The target is Protein TAPETUM DETERMINANT 1-like, from Pentapetalae.

Target sequence: MISPSLAGASSKNYSHNESNNRSTTAEQQWKSQINRKLLVHGACTHRDISILQSRDTTSGIPQYIVQIVNTCEAGCAPSEVHVHCGWFASARIVNPRTFRRLSYDDCLVNGGKPLKTCQIIRFTYSNSFMYPLKFKSAKFC

Starting minibinder sequence: GEEEIDLEEFEKENPDFFKALDENFPPLLEGFKQSMKKIDYDGEIVYALVFTNDKGLKLYLQTEQQ

All structures and effects on binding described here come from a predictive model, not from laboratory measurement.

The first trial changes the binder's A to L at position 20, a helix residue that only grazes the target's W87. By the model, the mutant is less likely to bind. The leucine does settle against W87, so the added contact does not explain the result, and the starting design remains the incumbent.

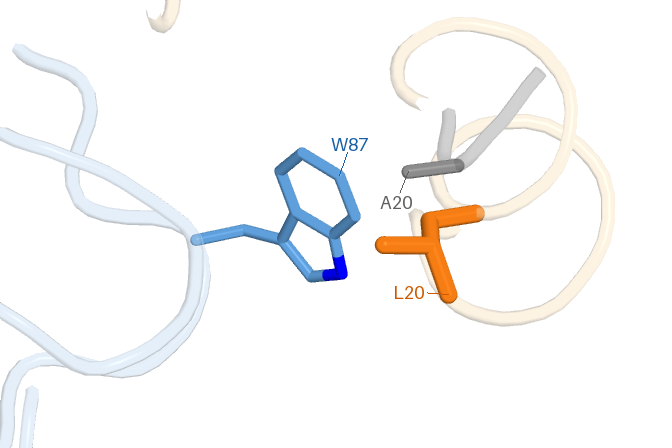
A to L at position 20 beside W87, with the old side chain gray, the new one orange and the target's residues blue. Throughout, dashed lines are the polar contacts of just the one model drawn; the text counts only contacts that most of the models share.

Trial 2 makes two mutations in the binder's fourth strand, K to V at position 58 and Q to Y at position 62. K58 brushes the target's S90 and A91, while Q62 hydrogen-bonds with its R101. The predicted effect is strongly negative, and the model cannot place the binder reliably. A bulky ring may disrupt the glutamine's bonding, though either mutation could be responsible.

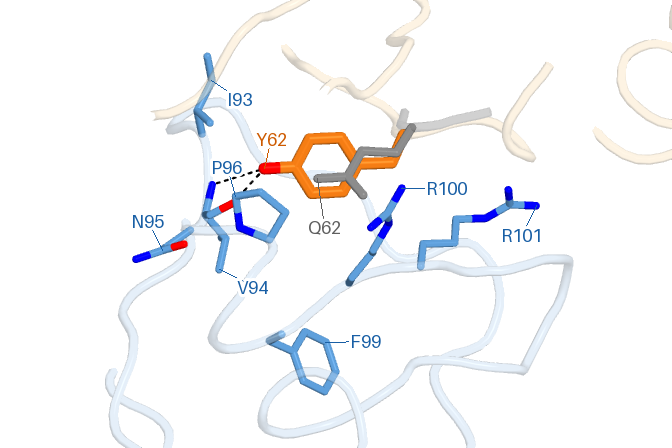
Q to Y at position 62, with the target's I93 to P96 and F99 to R101.

Trial 3 is T to Y at position 63, a binder loop residue in faint contact with the target's R101. This variant is less likely to bind, by the model. Its placement is uncertain, so we can only guess that the large ring is hard to accommodate here.

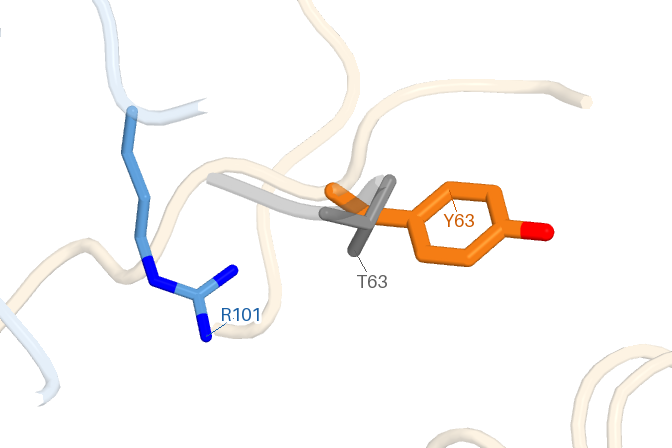
T to Y at position 63, near the target's R101.

Trial 4 combines F to L at position 10, in the binder's first helix, with M to A at position 36, in its second strand. Neither residue touches the target consistently. The predicted effect is strongly positive, and this becomes the incumbent. The new residues have no lasting target contacts either. Perhaps smaller side chains let the binder's fold settle more favorably, but we cannot say which mutation matters.

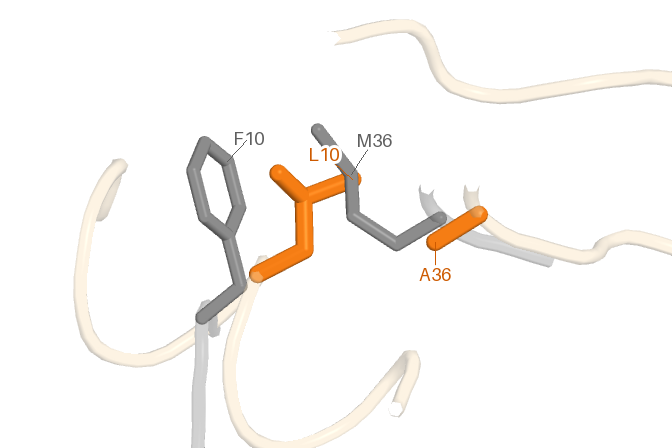
F to L at position 10 and M to A at position 36, with no target residue close enough to draw.

In trial 5 we return to the fourth strand, with L to Y at position 59 and L to Q at position 61. The binder's L59 rests against the target's S90, A91 and N127, and its L61 against W87 and A89. The model finds the pair much less likely to bind and offers no dependable arrangement. Crowding at 59, lost hydrophobic contact at 61, or both could be the cause.

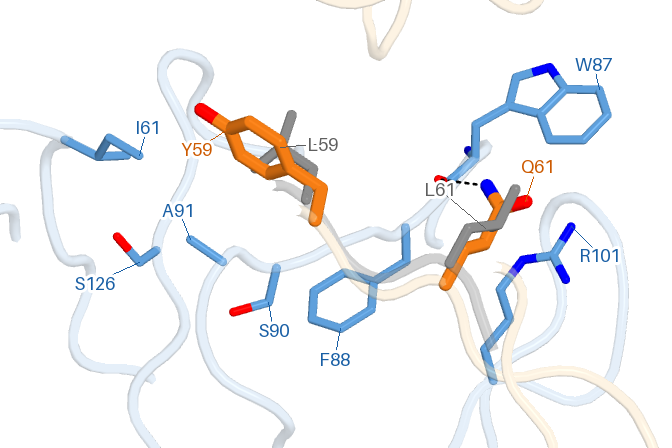
L to Y at position 59 and L to Q at position 61, with target residues including W87, S90, A91 and R101.

Trial 6 is L to Q at position 28, where a binder loop meets the target's F129. The predicted effect is positive, and the mutation joins the incumbent. Glutamine still lies against F129, and no new contact accounts for the gain. If the site is partly exposed, glutamine may suit it by offering methylene groups to the ring and an amide to water.

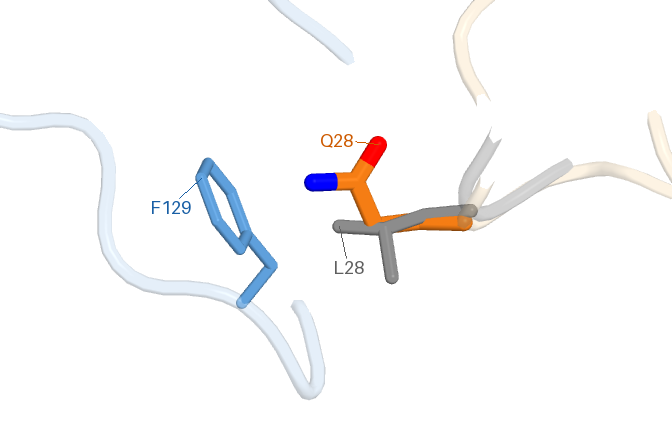
L to Q at position 28, beside the target's F129.

Trial 7 pairs Q to I at position 28 with Q to Y at position 65. The first glutamine touches the target's F129, and the second, in the binder's tail, skims R100. Binding becomes less likely, by the model. Isoleucine keeps the F129 contact, tyrosine just reaches the target's L102, and the binder's L61 picks up R101. A preference for polarity at 28 would fit, but the tyrosine may also contribute.

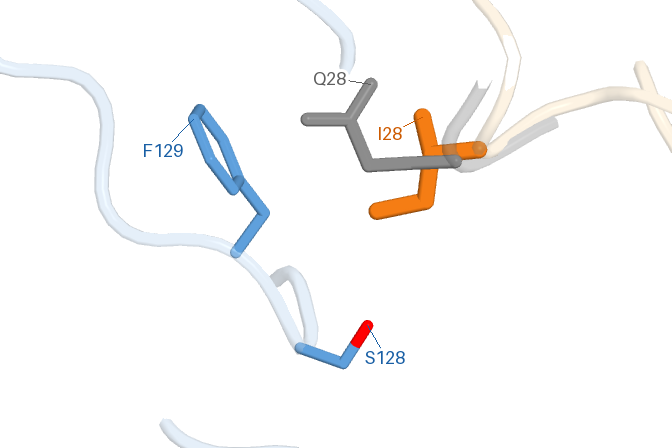
Q to I at position 28, with the target's S128 and F129.

Trial 8 tries A to L at position 20 again, now in an incumbent whose alanine sits against the target's W87. The predicted effect is negative. Leucine reaches both W87 and the target's Y104, so once more the added contact brings no benefit. A small residue may simply let this helix seat better.

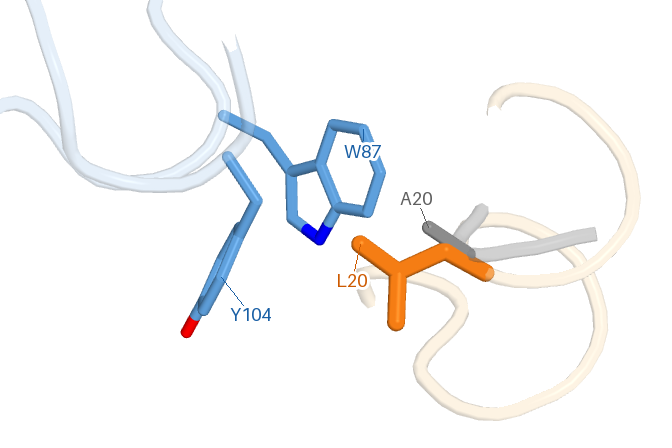
A to L at position 20, with the target's W87 and Y104.

Trial 9 is L to A at position 59, shortening the side chain that covers the target's S90, A91 and N127. By the model, this design is less likely to bind. Alanine makes only glancing contact with A89, S90 and A91. The binder's L57 also leaves the target's I61, although its N24 gains a hydrogen bond to Y104. Leucine probably fills space that a methyl group cannot.

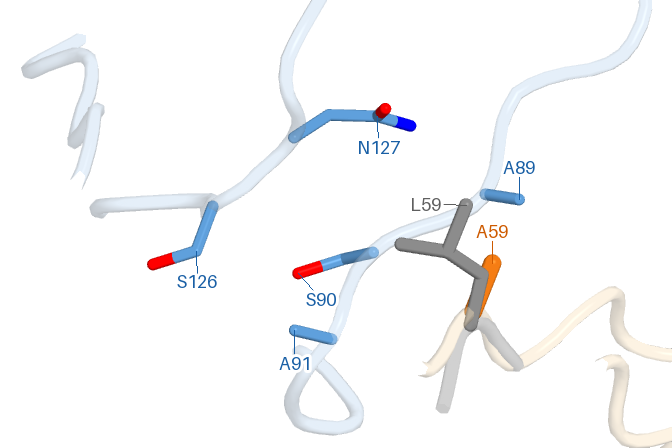
L to A at position 59, with the target's A89 to A91, S126 and N127.

Next door, trial 10 makes Y to T at position 60. The binder's tyrosine forms a backbone-to-backbone hydrogen bond with the target's S90 and lies against A91 and I93. The predicted effect is strongly negative, with no trustworthy placement of the binder. Threonine has the same backbone groups, so the likely loss is the ring, which may brace that bond by covering the nonpolar surface nearby.

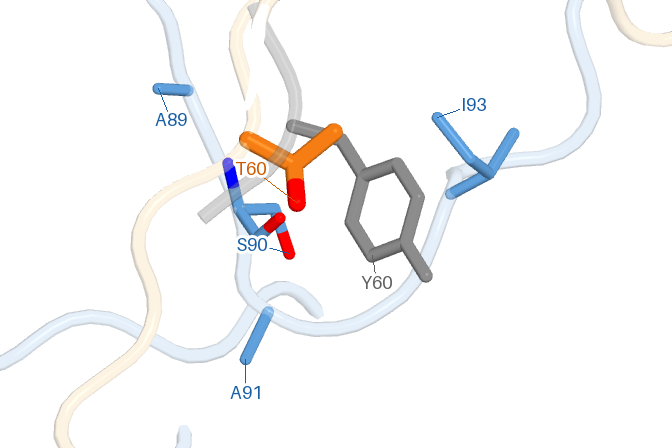
Y to T at position 60, overlaid on the incumbent's pose, with the target's A89 to A91 and I93.

Trial 11 brings Q to N at position 28 and E to N at position 64, binder loop residues that touch the target's F129 and S103 respectively. The predicted effect is about neutral, so the incumbent stays. N28 only brushes F129, and N64 turns to the target's L102. The binder's L61 gains R101, and its Q62 bonds to the backbone of V94. Either these shifts matter little or they cancel.

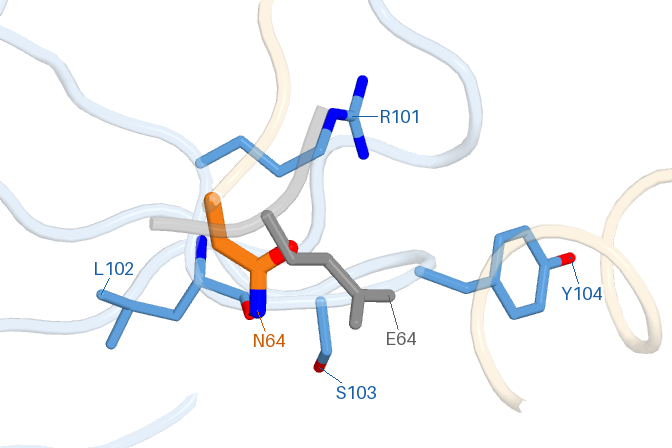
E to N at position 64, with the target's R101 to Y104.

Trial 12 is L to T at position 21, a helix residue pressed against the target's W87. The mutant is far less likely to bind, by the model. Threonine still touches W87, but the binder's F17 and A20 lose it, and Q28 loses F129. New contacts from the binder's N24 to Y104 and L61 to R101 do not compensate. Leucine seems to hold the whole helix against the tryptophan.

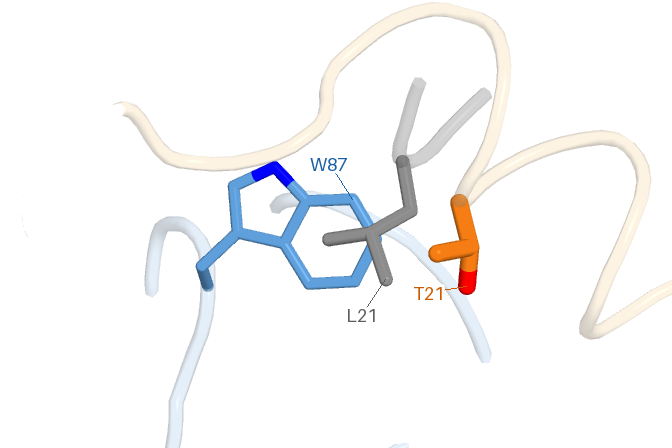
L to T at position 21, beside the target's W87.

Trial 13 changes Y to H at position 41, in the binder's second strand, where the ring lies across the target's I93, N95 and P96. The predicted effect is strongly negative. Histidine keeps the same neighbors, while the binder's D42 loses a backbone hydrogen bond to R97. The contacts say little about so large a drop, but a smaller, more polar ring may cover the isoleucine and proline less well.

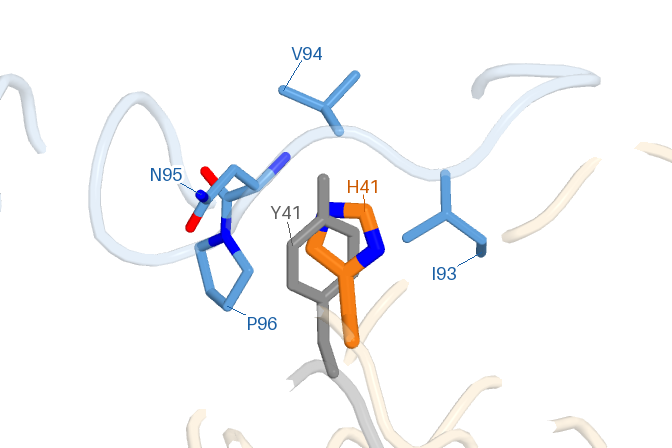
Y to H at position 41, with the target's I93 to P96.

Trial 14 makes Q to E at position 28, opposite the target's F129, and E to L at position 64, opposite S103. By the model, binding is about as likely as before, and neither mutation is kept. E28 retains F129, and L64 spans the target's L102 and S103. The binder's L61 and Q62 again gain R101 and the V94 backbone respectively. Both loop positions appear tolerant, unless the two effects offset each other.

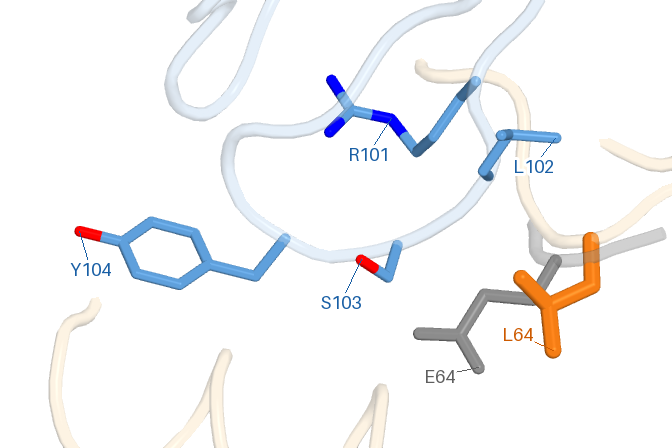
E to L at position 64, with the target's R101 to Y104.

Trial 15 combines L to E at position 59 with Q to A at position 65. The leucine contacts the target's S90, A91 and N127, and the glutamine lightly touches R100. The predicted effect is strongly negative. Glutamate hydrogen-bonds to N127 and the backbone of S90 and A91, while A65 skims R100 and L102. The binder's N24 gains a bond to Y104, and its Q28 loses F129. Burying a charge may cost more than the new bonds repay, although the alanine's share is unknown.

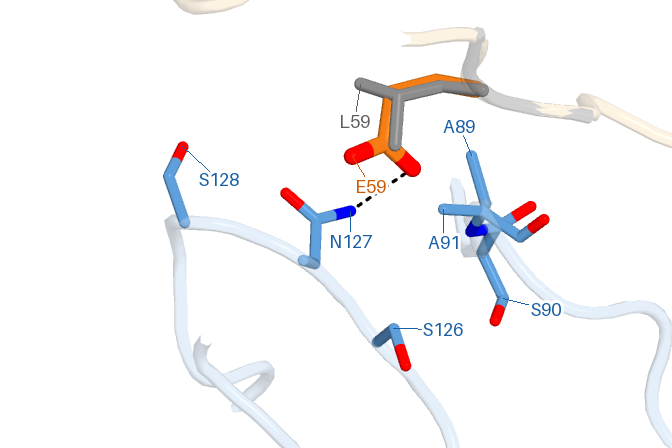
L to E at position 59, with the target's A89 to A91 and S126 to S128.

Trial 16 is E to D at position 44, a residue in the binder's third strand that touches the target's P96 and forms a salt bridge with R97. The predicted effect is essentially neutral, and the incumbent stands. Aspartate keeps both interactions and nestles against R97, so charge probably matters more than length. The binder's D42 loses its bond to R97 here too, which suggests that this loss alone does not explain the histidine result at 41.

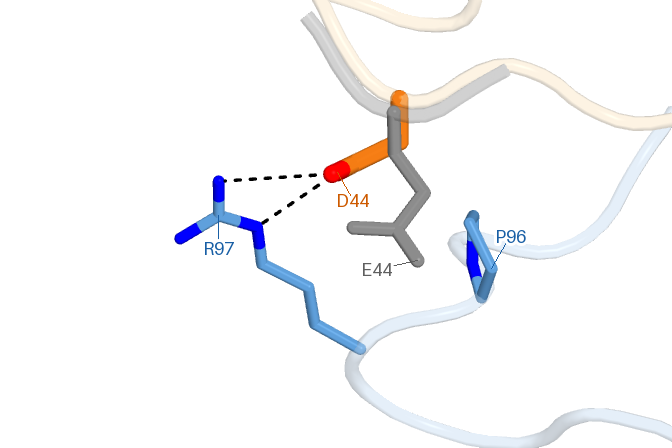
E to D at position 44, with the target's P96 and R97.

Trial 17 makes Y to Q at position 60, replacing the residue that bonds to the target's S90 backbone and covers A91 and I93. The model finds this far less likely to bind and cannot settle on a complex. Glutamine is longer than threonine, but it too lacks the broad, flat surface this site seems to need.

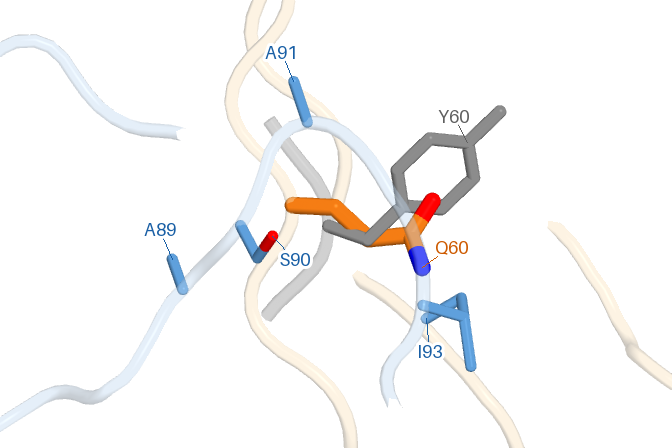
Y to Q at position 60, overlaid on the incumbent's pose, with the target's A89 to A91 and I93.

Trial 18 is E to P at position 64, the loop residue beside the target's S103. The design is more likely to bind, by the model, and becomes the incumbent. Proline rests on the target's L102, and the binder's F17, E44 and L61 gain contact with S103, R97 and R101 respectively. Asparagine and leucine also reached L102, in paired mutations with no net gain, so proline's advantage may lie in stiffening the backbone.

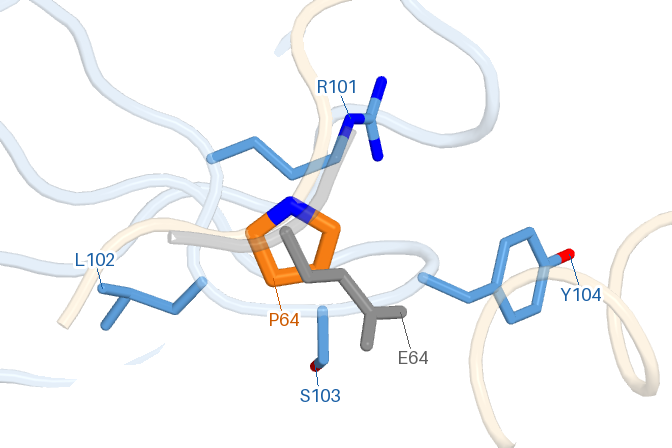
E to P at position 64, with the target's R101 to Y104.

Trial 19 pairs I to M at position 39 with Y to F at position 60. The isoleucine touches the target's I93, and the tyrosine bonds to the S90 backbone and touches A91. The predicted effect is roughly neutral, so neither is carried forward. M39 keeps I93, while F60 keeps the bond and covers A91 and I93. The binder's helix region rearranges its contacts: F17 and A20 leave W87, F17 also leaves S103, A20 and N24 meet Y104, and L29 meets W87. At 60, the ring appears to matter more than the hydroxyl.

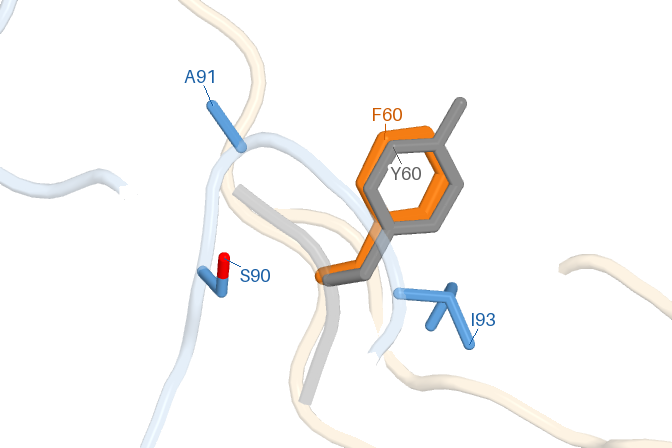
Y to F at position 60, with the target's S90, A91 and I93.

The best design overall comes from trial 18 and carries F to L at position 10, L to Q at position 28, M to A at position 36 and E to P at position 64. By the model, it is far more likely to bind than the starting design, and its interface is predicted with confidence.

Final sequence: GEEEIDLEELEKENPDFFKALDENFPPQLEGFKQSAKKIDYDGEIVYALVFTNDKGLKLYLQTPQQ

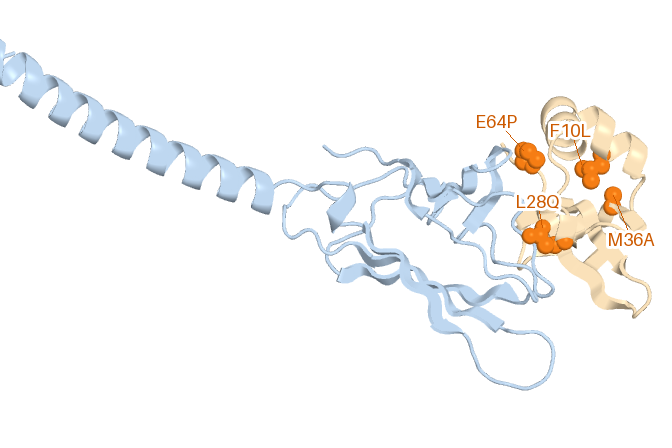
The final complex, with the target pale blue, the binder pale orange and the side chains that differ from the start as orange spheres.

So what does this target want? The predictions favor a binder strand laid along the target's A89 to A91, with leucine at 59 and an aromatic ring at 60 supporting the backbone bond to S90. They favor hydrophobic cover for the target's W87, from the binder's L21 together with F17 and L61, and a small residue at 20. They also favor tyrosine at 41 over the target's I93 to P96, with an acidic residue at 44 facing R97.

Around that core, the predictions favor glutamine at 28 beside the target's F129, keeping the hydrogen-bonding glutamine at 62, and proline at 64 against the target's L102. Away from the interface, they favor leucine at 10 and alanine at 36, tested only together. They weigh against added bulk at 20 or 63, against small or polar replacements at 21, 41, 59 and 60, and against assuming that an extra contact makes a better design.